# Editing a nanobody against a clan AA aspartic protease

The target is a clan AA aspartic protease from Alicyclobacillus sp. SO9.

Target sequence: MKIDPIDGLLFVTMTLTFRGKSRTIDQLVLDTGASHSVISMDAVDDIGIYGEIDDEIVVMHGIGGVERSIRKKIDSVEFGTFKVSEVNLDFANFDAHFGINGLLGADLLTAGRFVIDLDAMELYQK

Starting nanobody, numbered sequentially along its chain: QVQLVESGGGSAQPGGSLRLSCAVSGSLGALFVLGWFRQAPGKQRELVARIASLGGTINYADSVKGRFTISRDNGWNTVYLQSNSLKPEDSAVYYCNVEQLSLGTYTFEDYWGQGTQVTVSS

Predicted structure:
């Protein structure tokens, strides 16, 4: 798949399917320094991904305070030629003013055995 | 660390103009938002305007749209607020702010200046 370099960040896309509904998410930052992928809840609220009372909460710490994400079991995740079913993903409230819809992290990159080709600006499976 | 110092506050007549400046020093990350907030006595601090590092997206509070303009220099060393058509209700302490998101760890950082007073005669 193509990597879109903008302002020193690397952007990719992903398609999620949850309870039979699909959404393609753009403006995901490719981040090998992130151990877990995190998706903005605002990017997926139209397919019914939002906080529910029985959700697992994942807590993150920062200088400005404590950030929380929810963990959901997703029907499928796809990007490039990679597709995985019944996978847990984390969802957080990324303030829209940063201009990103989430992070594609090492959890999915290693699961798909991806190569990040910065010469071709491509993300592909080995 | 990031340090913010506001200047350009003062007194104005209704319909007048002031240009606020924020000197930004220290290390900014790749993903940040610079903005102006204000707080009048007895009120909560409110957003006035902000500009994002990614794509240069600008947002204004409804109360200042068409009257105030946020801008910055190329290096993000100075952020400006051009405040035109001033009204008595614009009287407040104006604060410069940076919000940063450190990727990888989801670390959120929030920095504030000391503020500069704007007073518009009633």
């Amino acid at each position: 798949m193509k990597i879109d370099p903008i302002d020193g960040l690397l952007f990719v896309t992903m398609t999620l399917t949850f309870r039979g509904k699909s959404r393609t998410i753009d403006q995901l930052v490719l981040d090998t320094g992130a151990s877990h992928s995190v998706i903005s809840m605002d990017a997926v609220d139209d397919i019914g991904i939002y906080g529910e009372i029985d959700d697992e909460i994942v807590v993150m710490h920062g200088i400005g305070g404590v950030e929380r994400s929810i963990r959901k079991k997703i029907d499928s995740v796809e990007f490039g030629t990679f597709k995985v079913s019944e996978v847990n993903l984390d969802f957080a409230n990324f303030d829209a003013h940063f201009g990103i819809n989430g992070l594609l992290g090492a959890d999915l990159l290693t699961a798909g055995r991806f190569v990040i080709d910065l010469d071709a600006m491509e993300l592909y499976q080995k | 660390q990031v340090q913010l110092v506001e200047s350009g506050g003062g007194s104005a007549q209704p319909g007048g103009s002031l240009r606020l400046s924020c000197a930004v020093s220290g290390s900014l990350g790749a993903l940040f938002v610079l903005g102006w907030f204000r707080q009048a006595p007895g009120k909560q601090r409110e957003l006035v305007a902000r500009i994002a590092s990614l794509g240069g997206t600008i947002n204004y509070a409804d109360s200042v749209k068409g009257r105030f303009t946020i801008s910055r220099d190329n290096g993000w060393n100075t952020v400006y607020l051009q405040s035109n058509s001033l009204k008595p209700e614009d009287s407040a302490v104006y604060y410069c702010n940076v919000e940063q998101l450190s990727l990888g760890t989801y670390t959120f950082e929030d920095y504030w200046g000391q503020g500069t007073q704007v007073t518009v005669s009633s």

All structures and binding effects here are computed predictions, not measurements.

## Step 1

Does changing the binder's glutamate 99 to histidine and tyrosine 106 to phenylalanine, both in CDR3, leave predicted binding intact?

Yes, and it improves it. Glu99 hydrogen-bonds to target His97 but lies near the like-charged Asp95. His99 instead rests against target Phe98, and binder Arg50 gains a salt bridge to Asp95. Phe106 keeps tyrosine's contacts with target Val38, Met60 and Leu103 and adds Ala92 and Phe94. Less repulsion and a better hydrophobic fit may both help. This design becomes the current lead.

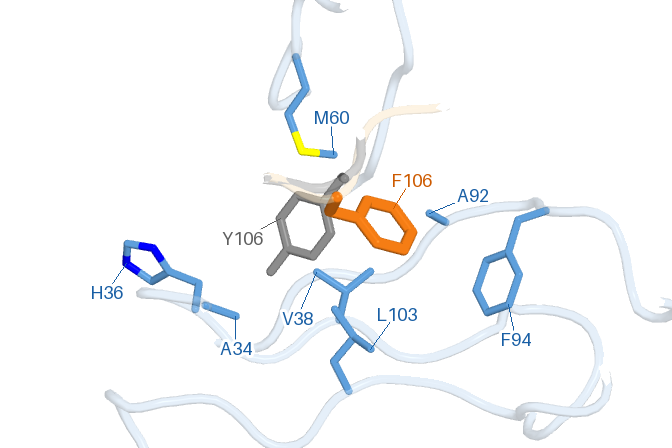
Tyrosine 106 to phenylalanine near target Val38, Met60 and Phe94, with the old side chain gray, the new orange and target residues blue. Only one of the repeated predictions is pictured each time, with dashes for its possible hydrogen bonds; only those that persist from model to model count as bonds in the text.

## Step 2

What affinity change is expected from phenylalanine 32 to tryptophan, asparagine 59 to aspartate and phenylalanine 108 to glycine?

A decrease, so the lead stays. Position 32 remains peripheral, and Asp59 gains a hydrogen bond to target His97. Gly108, however, gives up packing against target Glu67, Phe94 and Phe98 and a backbone bond to Gly64. Losing the ring is the likeliest cost.

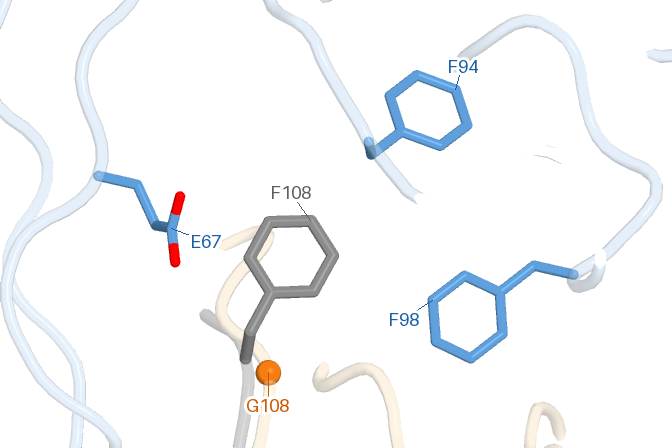
Phenylalanine 108 to glycine beside target Glu67, Phe94 and Phe98.

## Step 3

What do leucine 31 to phenylalanine, glycine 55 to leucine and isoleucine 58 to valine do to predicted binding?

It becomes much weaker, and the edits are dropped. In the lead, CDR1's Leu31 lies against target Leu9 and Ile100, while in CDR2 Gly55 makes a backbone hydrogen bond to Asp7 and Ile58 grazes His97. The variant cannot be placed reliably, so its contacts offer no explanation.

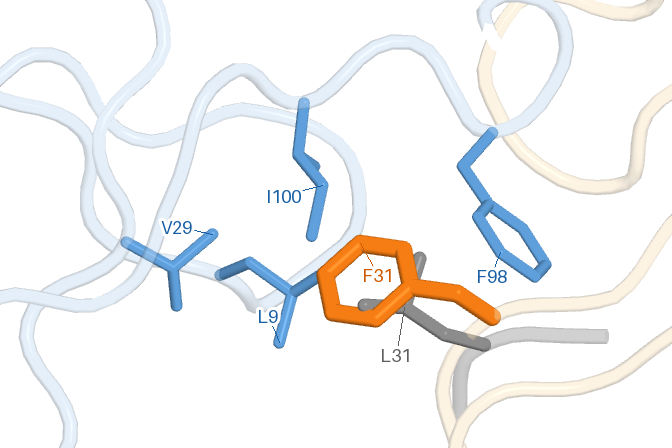
Leucine 31 to phenylalanine near target Leu9, Val29, Phe98 and Ile100.

## Step 4

Are leucine 31 to arginine and phenylalanine 106 to methionine a predicted upgrade?

No, a downgrade, and neither is kept. Arg31 leaves target Ile100 but gains a salt bridge to Asp7 and a hydrogen bond to Phe98's backbone. Met106 retains only target Val38 and Met60, and binder Val33 and Arg50 stop packing against His97. The new polar bonds apparently cannot repay the lost packing.

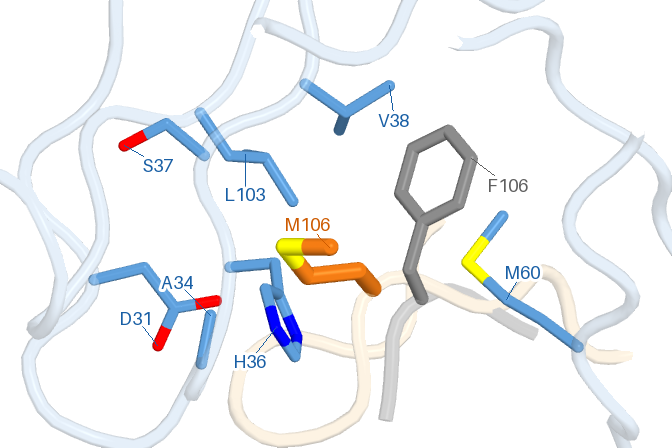
Phenylalanine 106 to methionine near target Val38, Met60 and Leu103.

## Step 5

Is a gain, a loss or no change predicted from glycine 55 to arginine, threonine 107 to valine and aspartate 110 to asparagine?

A gain, giving a new lead. Arg55 preserves the backbone bond to target Asp7, leans on Ile6 and hydrogen-bonds to Gln27. Val107 adds target Gly64 to its Gly62 contact, and binder His99 now bonds to Asp95, though Phe108 loses its Gly64 bond. Position 110 makes no lasting contact either way, but shedding its charge may suit this acidic target.

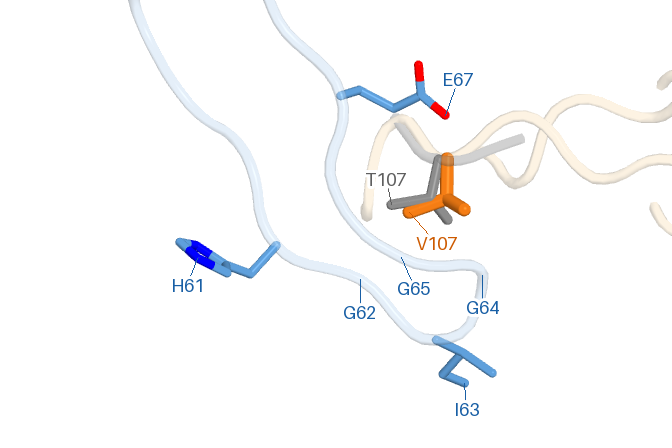
Threonine 107 to valine beside target Gly62, Ile63 and Gly64.

## Step 6

Would histidine 99 to glutamate, glutamine 100 to glycine and phenylalanine 106 to tyrosine tighten or loosen the modelled grip?

Loosen it greatly, so the lead stands. Glu99 again puts negative charge beside target Asp95, and binder Arg50's salt bridge disappears. Tyr106 loses target Val38, Glu67 and Ala92 while gaining Leu103. Position 100 only brushes the target, though glycine could make the loop floppier. Reversing step 1 thus fits the same chemistry, without separating the two edits.

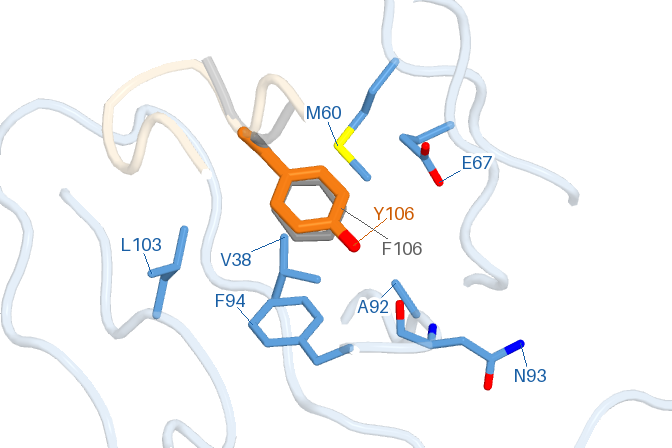
Phenylalanine 106 to tyrosine near target Val38, Met60, Ala92 and Phe94.

## Step 7

Do serine 53 to aspartate and glycine 104 to alanine leave predicted binding intact?

No, they impair it and are discarded. Ala104 loses glycine's backbone hydrogen bond to target Asp31, perhaps because a methyl group hinders close approach. Asp53, like serine, only skims target Asp7, but brings a like charge near it. Binder Arg55 also loses its Gln27 bond.

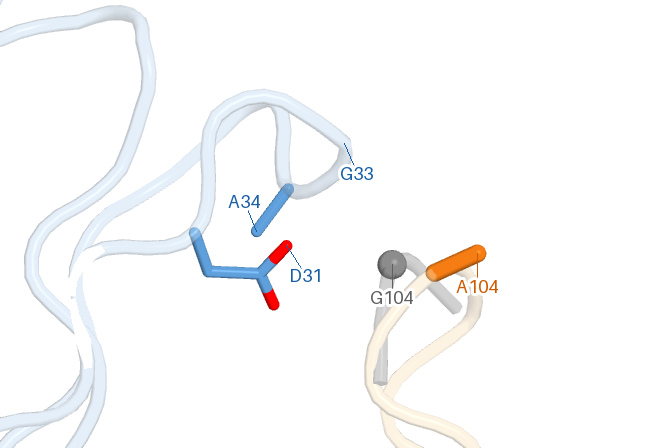
Glycine 104 to alanine beside target Asp31, Gly33 and Ala34.

## Step 8

What affinity change is expected from arginine 50 to leucine, alanine 52 to leucine and phenylalanine 106 to tyrosine?

A large decrease, leaving the lead unchanged. Both leucines settle against target His97, but the salt bridge to Asp95 goes, as do binder Asn59's contacts with His97. Tyr106 loses target Ala92. Hydrophobic bulk seems a poor substitute for the charge pair, although tyrosine may share the blame.

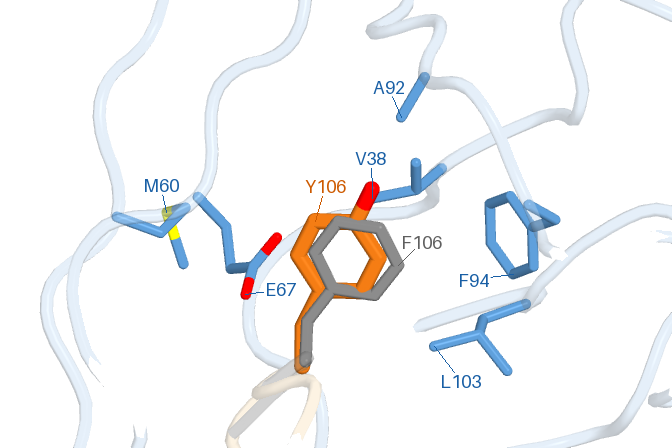
Phenylalanine 106 to tyrosine among target Val38, Met60, Glu67 and Phe94.

## Step 9

How does predicted binding respond to arginine 50 to threonine, arginine 55 to threonine and asparagine 59 to glutamine, all in CDR2?

It becomes far weaker, and none is kept. Gln59 preserves asparagine's contacts with target His97, so the shorter threonines are the likelier cause. Thr50 loses the Asp95 salt bridge, and Thr55 lets go of target Ile6, Asp7 and Gln27.

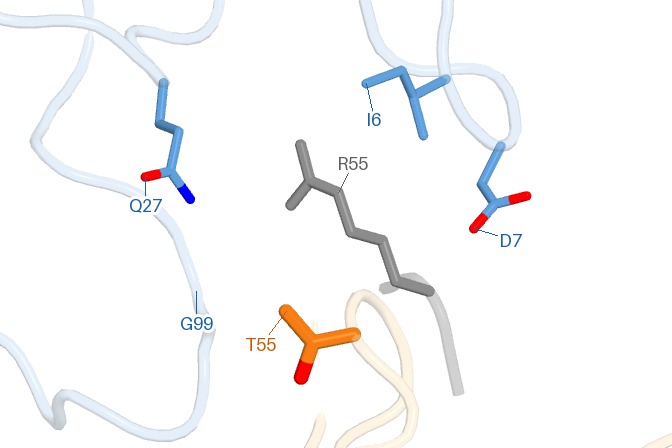
Arginine 55 to threonine near target Ile6, Asp7, Gln27 and Gly99.

## Step 10

Are arginine 55 to proline, asparagine 59 to arginine and phenylalanine 106 to tyrosine a predicted upgrade?

No, a steep downgrade, so the lead holds. Proline, which restricts the backbone and lacks an amide hydrogen, keeps none of Arg55's contacts. Arg59 touches target His97 without asparagine's hydrogen bond, and Tyr106 exchanges target Glu67, Ala92 and Phe94 for Leu103. Several losses probably add up.

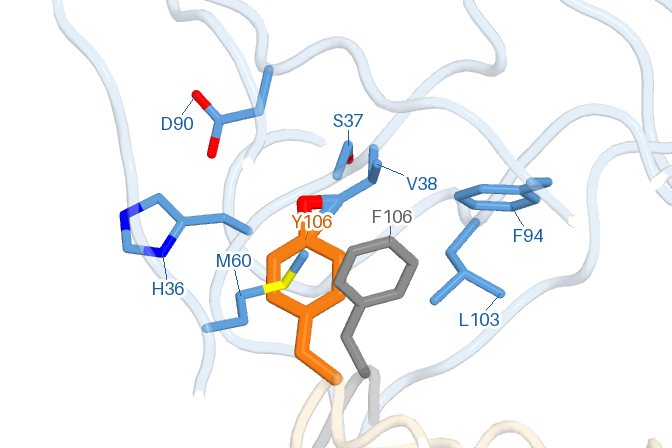
Phenylalanine 106 to tyrosine near target Val38, Met60, Phe94 and Leu103.

## Step 11

Is a gain, a loss or no change predicted from leucine 31 to alanine and leucine 103 to methionine?

A loss, and both are set aside. Met103 sits more firmly against target Val29 and Asp31 than leucine does. Ala31, though, hardly reaches target Phe98 and Ile100, where Leu31 packs. Underfilling that hydrophobic patch plausibly outweighs methionine's added contact.

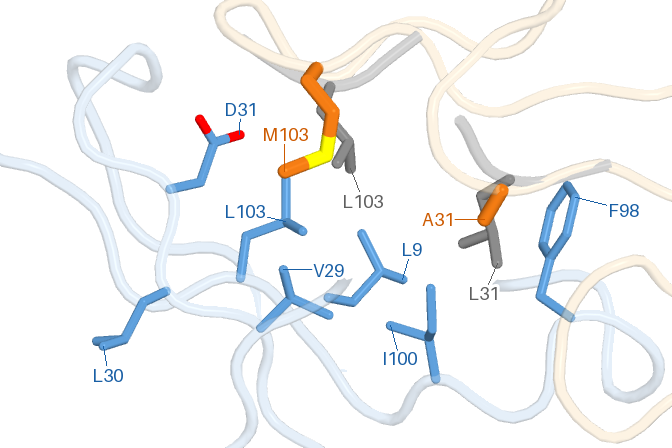
Leucine 103 to methionine and leucine 31 to alanine near target Val29, Asp31, Phe98 and Ile100.

## Step 12

Would leucine 31 to tyrosine, arginine 50 to glycine and phenylalanine 106 to tyrosine tighten or loosen the modelled grip?

Loosen it sharply, so the lead remains. The edits remove the salt-bridge partner of target Asp95 and add hydroxyl groups at two largely hydrophobic sites. No dependable arrangement emerges for the complex, so these are only suspected causes.

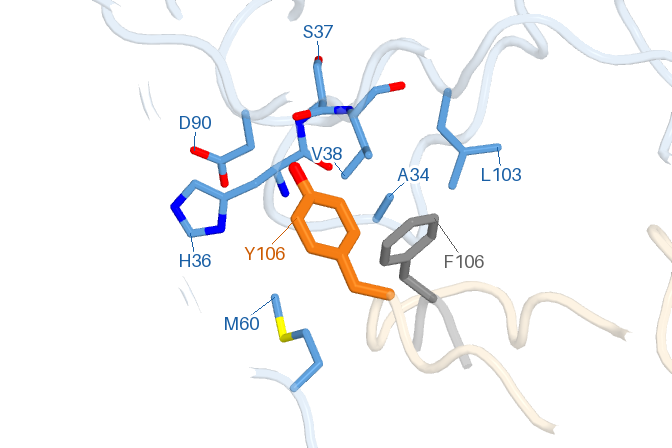
Phenylalanine 106 to tyrosine near target His36, Val38, Met60 and Leu103.

## Step 13

Do leucine 31 to glutamine, leucine 101 to isoleucine and phenylalanine 108 to valine leave predicted binding intact?

No, they severely impair it and are dropped. All three original side chains press on target Phe98, with Leu101 and Phe108 also covering Phe94. Making one polar, one differently branched and one smaller may disrupt this cluster, but the modelled placement is too uncertain to tell.

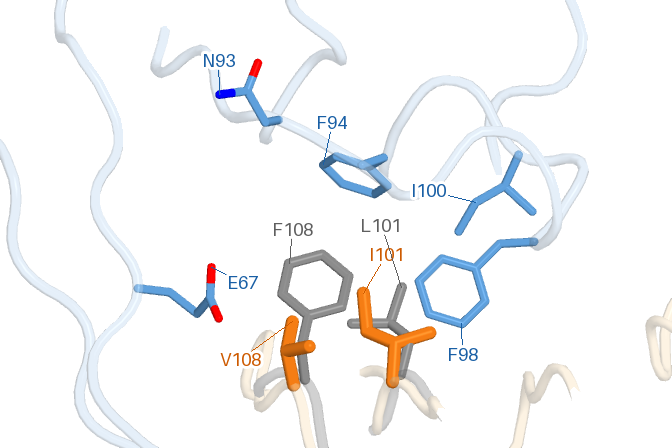
Phenylalanine 108 to valine and leucine 101 to isoleucine near target Glu67, Phe94 and Phe98.

## Step 14

What affinity change is expected from arginine 55 to glutamine, asparagine 59 to histidine and threonine 105 to isoleucine?

An increase, and this becomes the current lead. Gln55 keeps target Ile6 and the backbone bond to Asp7 but loses Gln27. His59 rests on target His97 without asparagine's hydrogen bond, and Ile105 lightly touches Met60, where threonine has no steady contact. The contacts do not explain the gain, but both lost bonds appear dispensable.

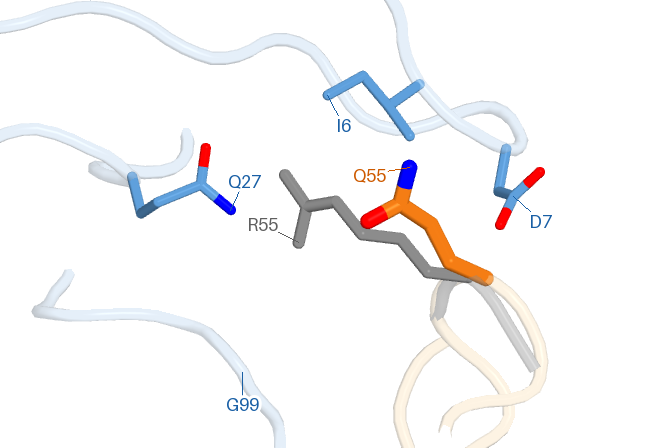
Arginine 55 to glutamine near target Ile6, Asp7 and Gln27.

## Step 15

What do leucine 31 to phenylalanine, glycine 104 to leucine and tyrosine 111 to leucine do to predicted binding?

It becomes much weaker, so the lead is retained. Phe31 adds target Leu9 and Val29 to leucine's contacts, while Leu111 loses only a glancing touch on Ile63. Leu104 forfeits the backbone bond to target Asp31, as alanine does, again suggesting little room for a side chain there.

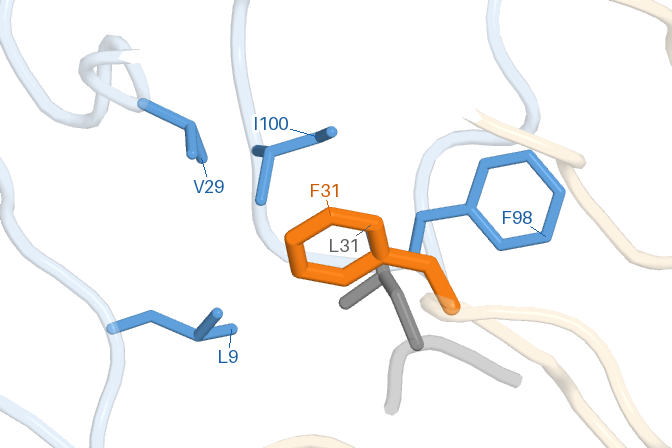
Leucine 31 to phenylalanine among target Leu9, Val29, Phe98 and Ile100.

## What does this target want from a binder?

The best design comes from step 14, with a confidently modelled interface and far better predicted binding than the start. It carries Gln55, His59, His99, Ile105, Phe106, Val107 and Asn110 as changes.

Final sequence: QVQLVESGGGSAQPGGSLRLSCAVSGSLGALFVLGWFRQAPGKQRELVARIASLQGTIHYADSVKGRFTISRDNGWNTVYLQSNSLKPEDSAVYYCNVHQLSLGIFVFENYWGQGTQVTVSS

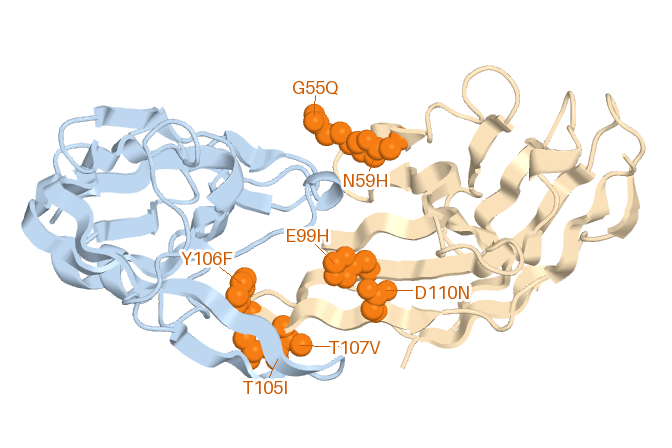
The final complex, with the target pale blue, the binder pale orange and side chains that differ from the start as orange spheres.

The predictions favor hydrophobic cover for target Phe98 and its neighbours, supplied by binder Leu31, Val33, Leu101 and Phe108, and a phenylalanine at binder 106 against target Val38, Met60, Ala92, Phe94 and Leu103. Target Asp95 is best met by binder Arg50 and His99. Glycine at binder 104 allows a backbone bond to target Asp31, while glutamine or arginine at 55 reaches target Ile6 and keeps the backbone bond to Asp7.

They disfavor acidic side chains near the target's aspartates and, on the binder, replacing Arg50 or Leu31, shrinking Phe108, enlarging Gly104, tyrosine or methionine at 106, and leucine, threonine or proline at 55. Because every step combines edits, each preference remains an inference.